Scientist: The target is the Rieske iron-sulfur subunit of cytochrome bc1 from Nocardioidaceae. The site mixes small hydrophobic side chains with acidic ones, so how can a nanobody cover the former without stranding the charges?

The target sequence is MPAKATRRTVLRGALLTGAVMPVLAACGAEDDTSSPSGESTAGGEVIASTDDVPEGGGLIVEDSEVVITQPKAGTFLGFTSICTHQGCQVAEVADGSINCNCHGSKFSIQDGSVVSGPATAPLAEAPLVVSDKEIILA

The starting nanobody, numbered sequentially rather than by an antibody scheme, is QVQLQESGGGLVQAGGSLRLSCAASGSDLSNDAMGWYRQAPGKQREFVAISWLERTNYAGSVKGRFTISRDNAKNTVYLQMNSLEPEDTAVYYCNVYERFEHYWGQGTQVTVSA

The two are predicted to dock like this:
């Protein structure tokens, strides 16, 4: 299973050790399972640790173009970090919204919907898998 | 509610190719992730490939042999499987990730004989 990262250093979430391990066969003493779609999952890229995502806030993972939010404890959601107005990278997550600084669009951490424009379309939902303390972008 | 229909499975000899298709209906899925998982008998379902926006990703065991593609106008995702090996034998499931939920097709059997 993937590596874990600290809150400030999650910019390279697909670290090192992550994609491999005895996950080649879902056997052995160390299994990483938490997939809702089928017992265990192998594959995808670890992009963050759950420890790095503020409760009631979020974490922007620029290298993967994803923002991860935790709207309530233990619930992790993902969205594109590319603003739907004109394609800027969102800049921060604050006060319950994902904020793009180019023209001031804001999106809800709950579902990616537009809180305020000029954007008019919601952020697309990223396919995250949480396994143990690892957040994987499939 | 999304509905998924896979097709294209079958029996093929090792080294051969198959192309799977999955048509989705019920909603426009252009911005939703679509992908493929597989499950061999007695094993857990495992990730194969995914397409989301401009991103594609593959399980290491199929990288370089399988190619995912999609036609958003038809809400259809494809899996081109080349250089098939007996270890690729499994039921292949189409998957859509929409509204934070995974939706699954009924699966299509792929059998690769030595």
């Amino acid at each position: 299973m993937p590596a874990k990262a600290t809150r400030r250093t999650v910019l390279r979430g697909a670290l090192l050790t992550g994609a491999v391990m005895p996950v080649l066969a879902a056997c052995g003493a160390e299994d990483d399972t938490s997939s809702p779609s089928g017992e265990s999952t192998a594959g995808g890229e670890v992009i963050a640790s759950t420890d790095d995502v503020p409760e009631g806030g979020g974490l922007i993972v620029e290298d993967s173009e994803v923002v991860i939010t935790q709207p309530k404890a233990g619930t992790f959601l993902g969205f594109t970090s590319i603003c739907t107005h004109q394609g800027c990278q969102v800049a921060e997550v604050a006060d319950g919204s994902i904020n793009c600084n180019c023209h001031g669009s804001k999106f809800s951490i709950q579902d990616g919907s537009v809180v305020s424009g000029p954007a008019t379309a919601p952020l697309a939902e990223a396919p995250l898998v949480v396994s143990d303390k690892e957040i994987i972008l499939a | 509610q999304v509905q998924l229909q896979e097709s294209g499975g079958g029996l093929v000899q090792a080294g051969g190719s198959l192309r799977l298709s999955c048509a989705a209906s019920g909603s426009d899925l252009s911005n939703d992730a679509m992908g493929w998982y597989r499950q061999a008998p007695g094993k857990q379902r495992e990730f194969v490939a995914i397409s989301w926006l401009e991103r594609t990703n593959y399980a290491g065991s199929v990288k370089g042999r399988f190619t995912i593609s999609r036609d958003n106008a038809k809400n259809t995702v494809y899996l081109q499987m080349n250089s098939l090996e007996p270890e690729d034998t499994a039921v292949y499931y189409c998957n859509v990730y929409e509204r934070f939920e995974h939706y699954w097709g009924q699966g299509t059997q792929v059998t690769v004989s030595a």

Colleague: All structures and binding effects here are computed, and none has been tested experimentally. Initially, the binder's Trp52 in CDR2 lies against target residues Val66, Phe79, Thr80 and Ala124 through Pro127. The binder's Phe100 in CDR3 meets the target's Leu77, Phe79, Asp111 and Glu125. Both hydrogen-bond to the Glu125 backbone.

Scientist: What do L53I and Y97L do?

Colleague: They are predicted to destabilize the complex greatly. Ile53 in CDR2 keeps the target's Ala124 but loses Thr80, while Leu97 in CDR3 keeps Pro127 but loses Ala126. Trp52 also leaves Ala124. Reduced coverage may explain it, though neither mutation is isolated.

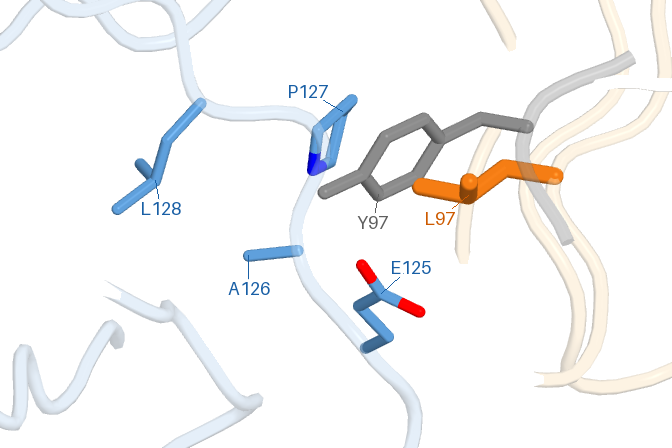
Y97L beside target residues Glu125 to Leu128, with the old side chain gray, the new one orange and the target blue. In every panel, a dashed line is a polar contact in that particular model; the text goes by what most predictions agree on, which may be fewer bonds.

Scientist: And F100M alone?

Colleague: The modelled interaction gets much weaker, and no reliable pose emerges. Flexible methionine probably cannot replace a flat ring against the target's Leu77 and Phe79.

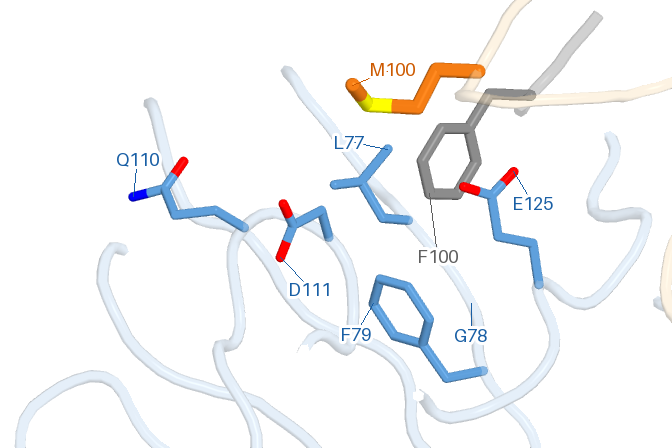
F100M with target residues including Leu77, Phe79 and Glu125.

Scientist: How about N31Y with L53F?

Colleague: That mutant is inferior by the score. Tyr31 in CDR1 only grazes the target's Ala124, as asparagine did. Phe53 adds the target's Ile82, and the framework gains contacts, but the binder's Ile50 loses Ala138 and Trp52 loses Ala124. The larger ring may displace its neighbours.

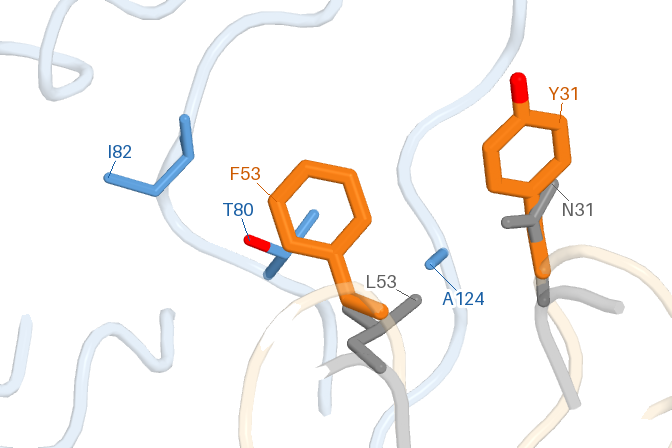
L53F and N31Y near target Thr80, Ile82 and Ala124.

Scientist: What about N31P and A33K in CDR1?

Colleague: The pair is predicted to be very damaging. Pro31 makes no stable contact. Lys33 retains alanine's contact with the target's Pro127 and adds a hydrogen bond to the Ala138 backbone. Despite other gains, Ile50 loses Pro127 and Trp52 loses Ala124. Lysine may crowd the interface, or proline may distort the loop.

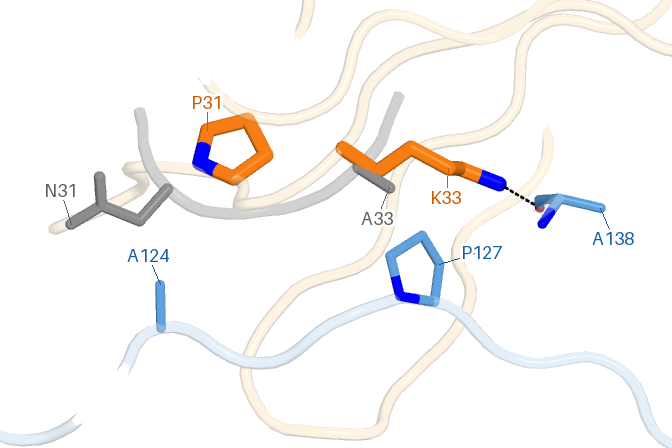
A33K and N31P with target Ala124, Pro127 and Ala138.

Scientist: What happens with R55K and R99K?

Colleague: They are predicted to stabilize the complex, making this the best design so far. In CDR2, Arg55 touched the target's Leu137 and bonded to the Ala138 backbone; Lys55 instead forms a salt bridge with Glu65. The binder's Tyr37 now bonds to Ala138, and its Phe47 gains Gly44. Lys99 in CDR3 preserves the backbone bond to Glu125. The charge pairing plausibly helps, but the credit cannot be divided.

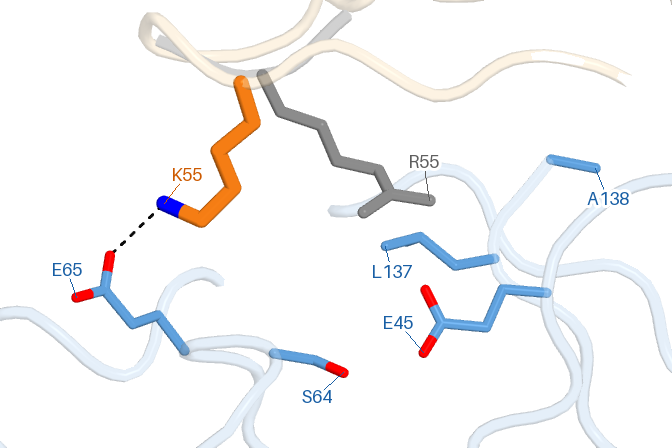
R55K with target Ser64, Glu65, Leu137 and Ala138.

Scientist: Building on that, A59Q and H102V?

Colleague: The modelled interaction becomes far weaker. Ala59 in CDR2 only brushed the target's Gly43, and His102 in CDR3 its Val129 and Ala138. Neither replacement holds a contact. The new Tyr37 and Phe47 interactions vanish, as does Trp52's contact with Ala124, suggesting that peripheral residues influence how the binder sits.

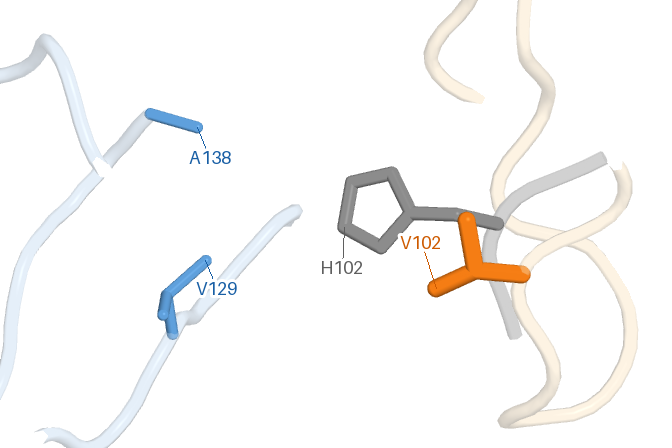
H102V near target Val129 and Ala138.

Scientist: And K99Q with F100W?

Colleague: By the score, it is inferior to the best design so far. Both backbone bonds to the target's Glu125 survive, but Trp100 lacks phenylalanine's contact with Asp111, and the pose shifts. The bigger ring, or losing a positive charge near acidic residues, could be responsible.

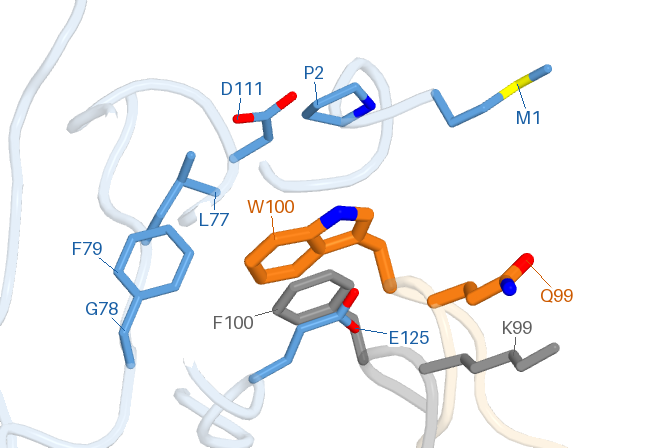
F100W and K99Q with target Leu77, Phe79, Asp111 and Glu125.

Scientist: How do W52P and Y97M fare?

Colleague: They are predicted to be severely destabilizing, and the binder's placement becomes uncertain. Both rings that lay against the target's Ala126 and Pro127 are gone, which probably removes much of the packing surface.

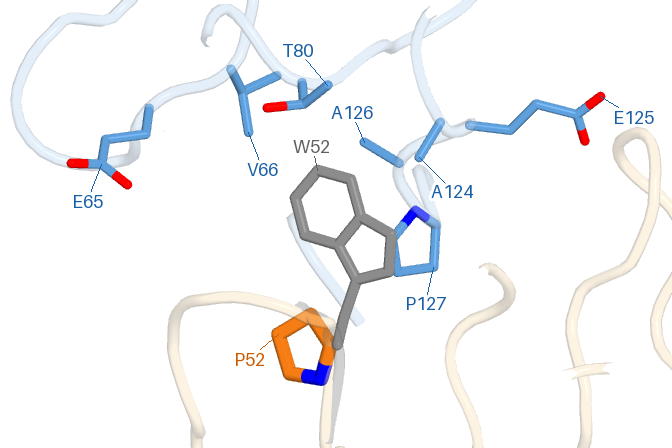
W52P overlaid on the earlier pose, with target Val66, Thr80 and Ala124 to Pro127.

Scientist: What about W52Y alone?

Colleague: The modelled interaction weakens sharply. The binder adopts a different pose, where Tyr52 touches only the target's Pro127 and Ala138 and lacks the Glu125 hydrogen bond. Aromaticity alone seems insufficient; tryptophan's broad double ring probably matters.

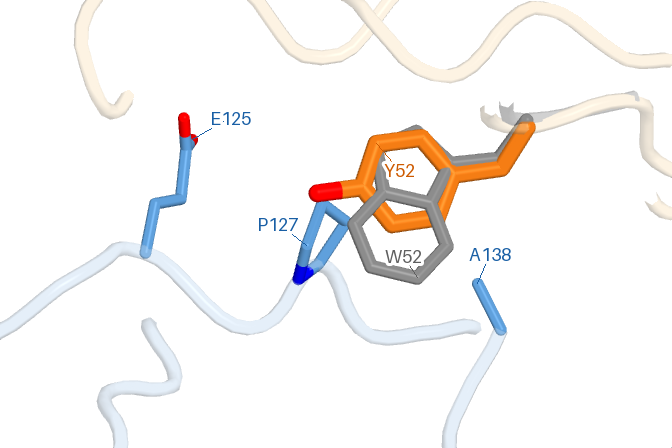
W52Y with the old binder overlaid on the new pose, beside target Glu125, Pro127 and Ala138.

Scientist: And N57L in CDR2?

Colleague: It is predicted to be advantageous and is carried forward. Asn57 skimmed the target's Gly44, Glu45 and Leu137, whereas Leu57 rests against Glu45 and Leu137. A nonpolar side chain likely suits that leucine and the glutamate's hydrocarbon stem. The binder's Lys55 also gains a hydrogen bond to the Ser64 backbone while losing its packing against Glu65.

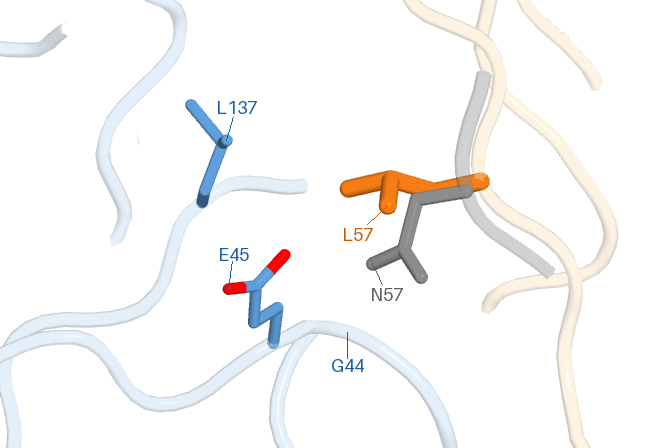
N57L with target Gly44, Glu45 and Leu137.

Scientist: What do I50W and Y97W give?

Colleague: A mutant far inferior by the score, with no dependable pose. Ile50 in CDR2 and Tyr97 both touched the target's Pro127, and two tryptophans may not fit there.

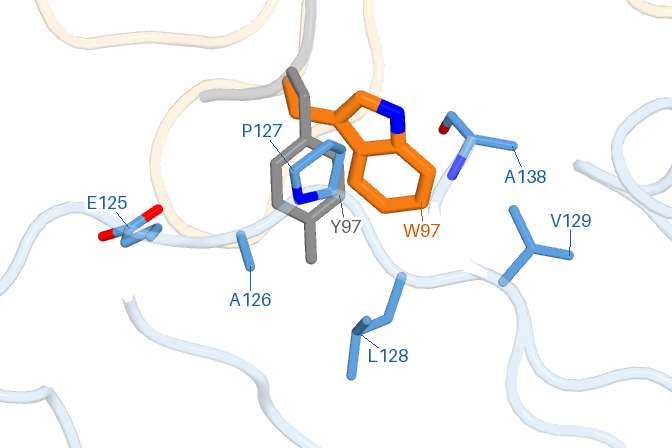
Y97W overlaid on the earlier pose, with target Glu125 to Val129 and Ala138.

Scientist: And I50Q with W52F?

Colleague: These are predicted to destabilize the complex heavily, leaving its geometry unresolved. Glutamine puts a polar group where isoleucine met the target's Pro127 and Ala138, while phenylalanine lacks tryptophan's breadth and hydrogen-bond donor. Either could hurt.

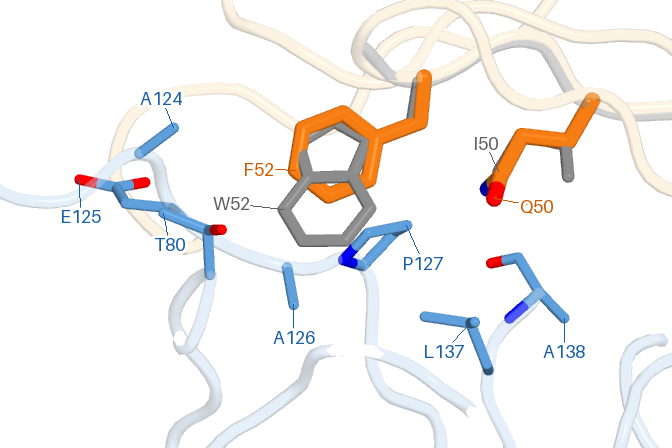
W52F and I50Q overlaid on the earlier pose, with target Glu125, Pro127 and Ala138.

Scientist: How about A33R and A59K?

Colleague: The prediction is that they are highly damaging, with no trustworthy pose. The alanines sat against the target's Pro127 and near Ala42 and Gly43, respectively. Long charged chains may be hard to accommodate there, even on an acidic target.

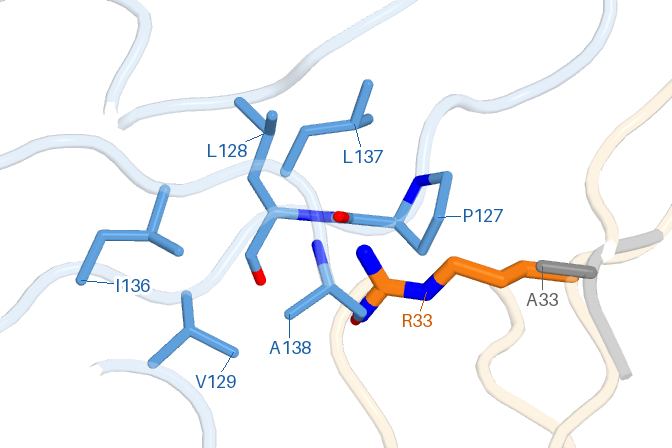
A33R overlaid on the earlier pose, with target Pro127, Leu137 and Ala138.

Scientist: What about I50V and H102F?

Colleague: The modelled interaction gets stronger, so this becomes the best design so far. Val50 keeps the target's Ala138 but gives up Pro127. Phe102 lies against Pro127 and Val129, where histidine made only glancing contacts. The ring may cover this hydrophobic patch better, though neither mutation appears alone.

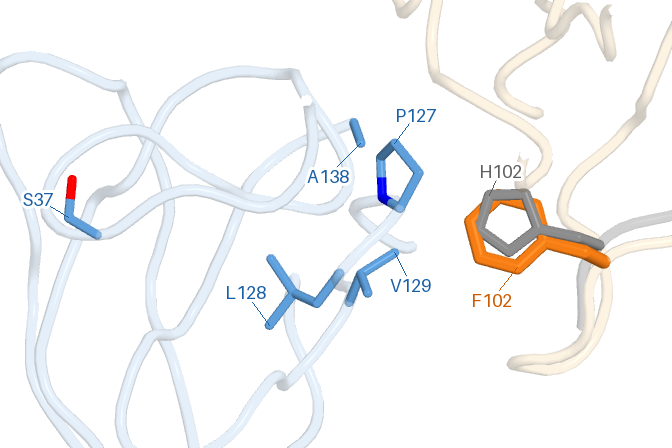
H102F with target Pro127, Leu128, Val129 and Ala138.

Scientist: And N31L with L53F?

Colleague: That mutant is inferior by the score, so it is dropped. Leu31 hardly reaches the target's Ala124. Phe53 again gains Ile82 while Trp52 loses Ala124, and Lys55 exchanges its Ser64 bond for the Glu65 salt bridge. The repetition casts suspicion on Phe53, although position 31 changes both times.

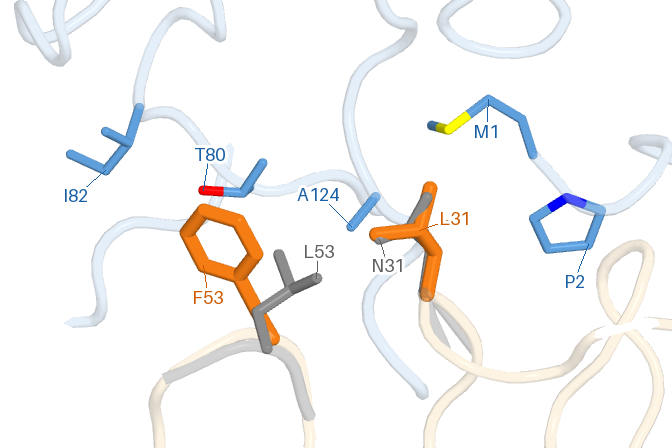
L53F and N31L with the old binder overlaid on the new pose, near target Thr80, Ile82 and Ala124.

Scientist: Which design is best overall?

Colleague: The one carrying I50V, R55K, N57L, R99K and H102F. It is far superior to the start by the score, and its interface is confidently predicted.

Its sequence is QVQLQESGGGLVQAGGSLRLSCAASGSDLSNDAMGWYRQAPGKQREFVAVSWLEKTLYAGSVKGRFTISRDNAKNTVYLQMNSLEPEDTAVYYCNVYEKFEFYWGQGTQVTVSA

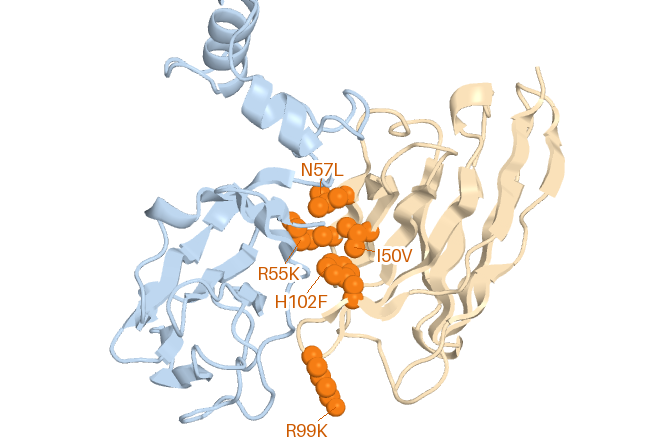
The final complex, with the target pale blue, the binder pale orange and side chains differing from the start as orange spheres.

Scientist: So what does this target want?

Colleague: The predictions favor a core of the binder's Trp52 and Phe100, probably supported by Tyr97, around the target's Phe79 and Glu125 to Pro127, with hydrogen bonds to the Glu125 backbone. Around it, they favor leucine at binder position 57 against Leu137 and, with less certain individual credit, Val50, Phe102 beside Val129, and Lys55 near Ser64 and Glu65. They argue for retaining Leu53 and against smaller rings at 52, methionine at 100, long charged chains at 33, and bulky or polar residues at 50, although the evidence at 33, 50 and 53 comes only from paired mutations.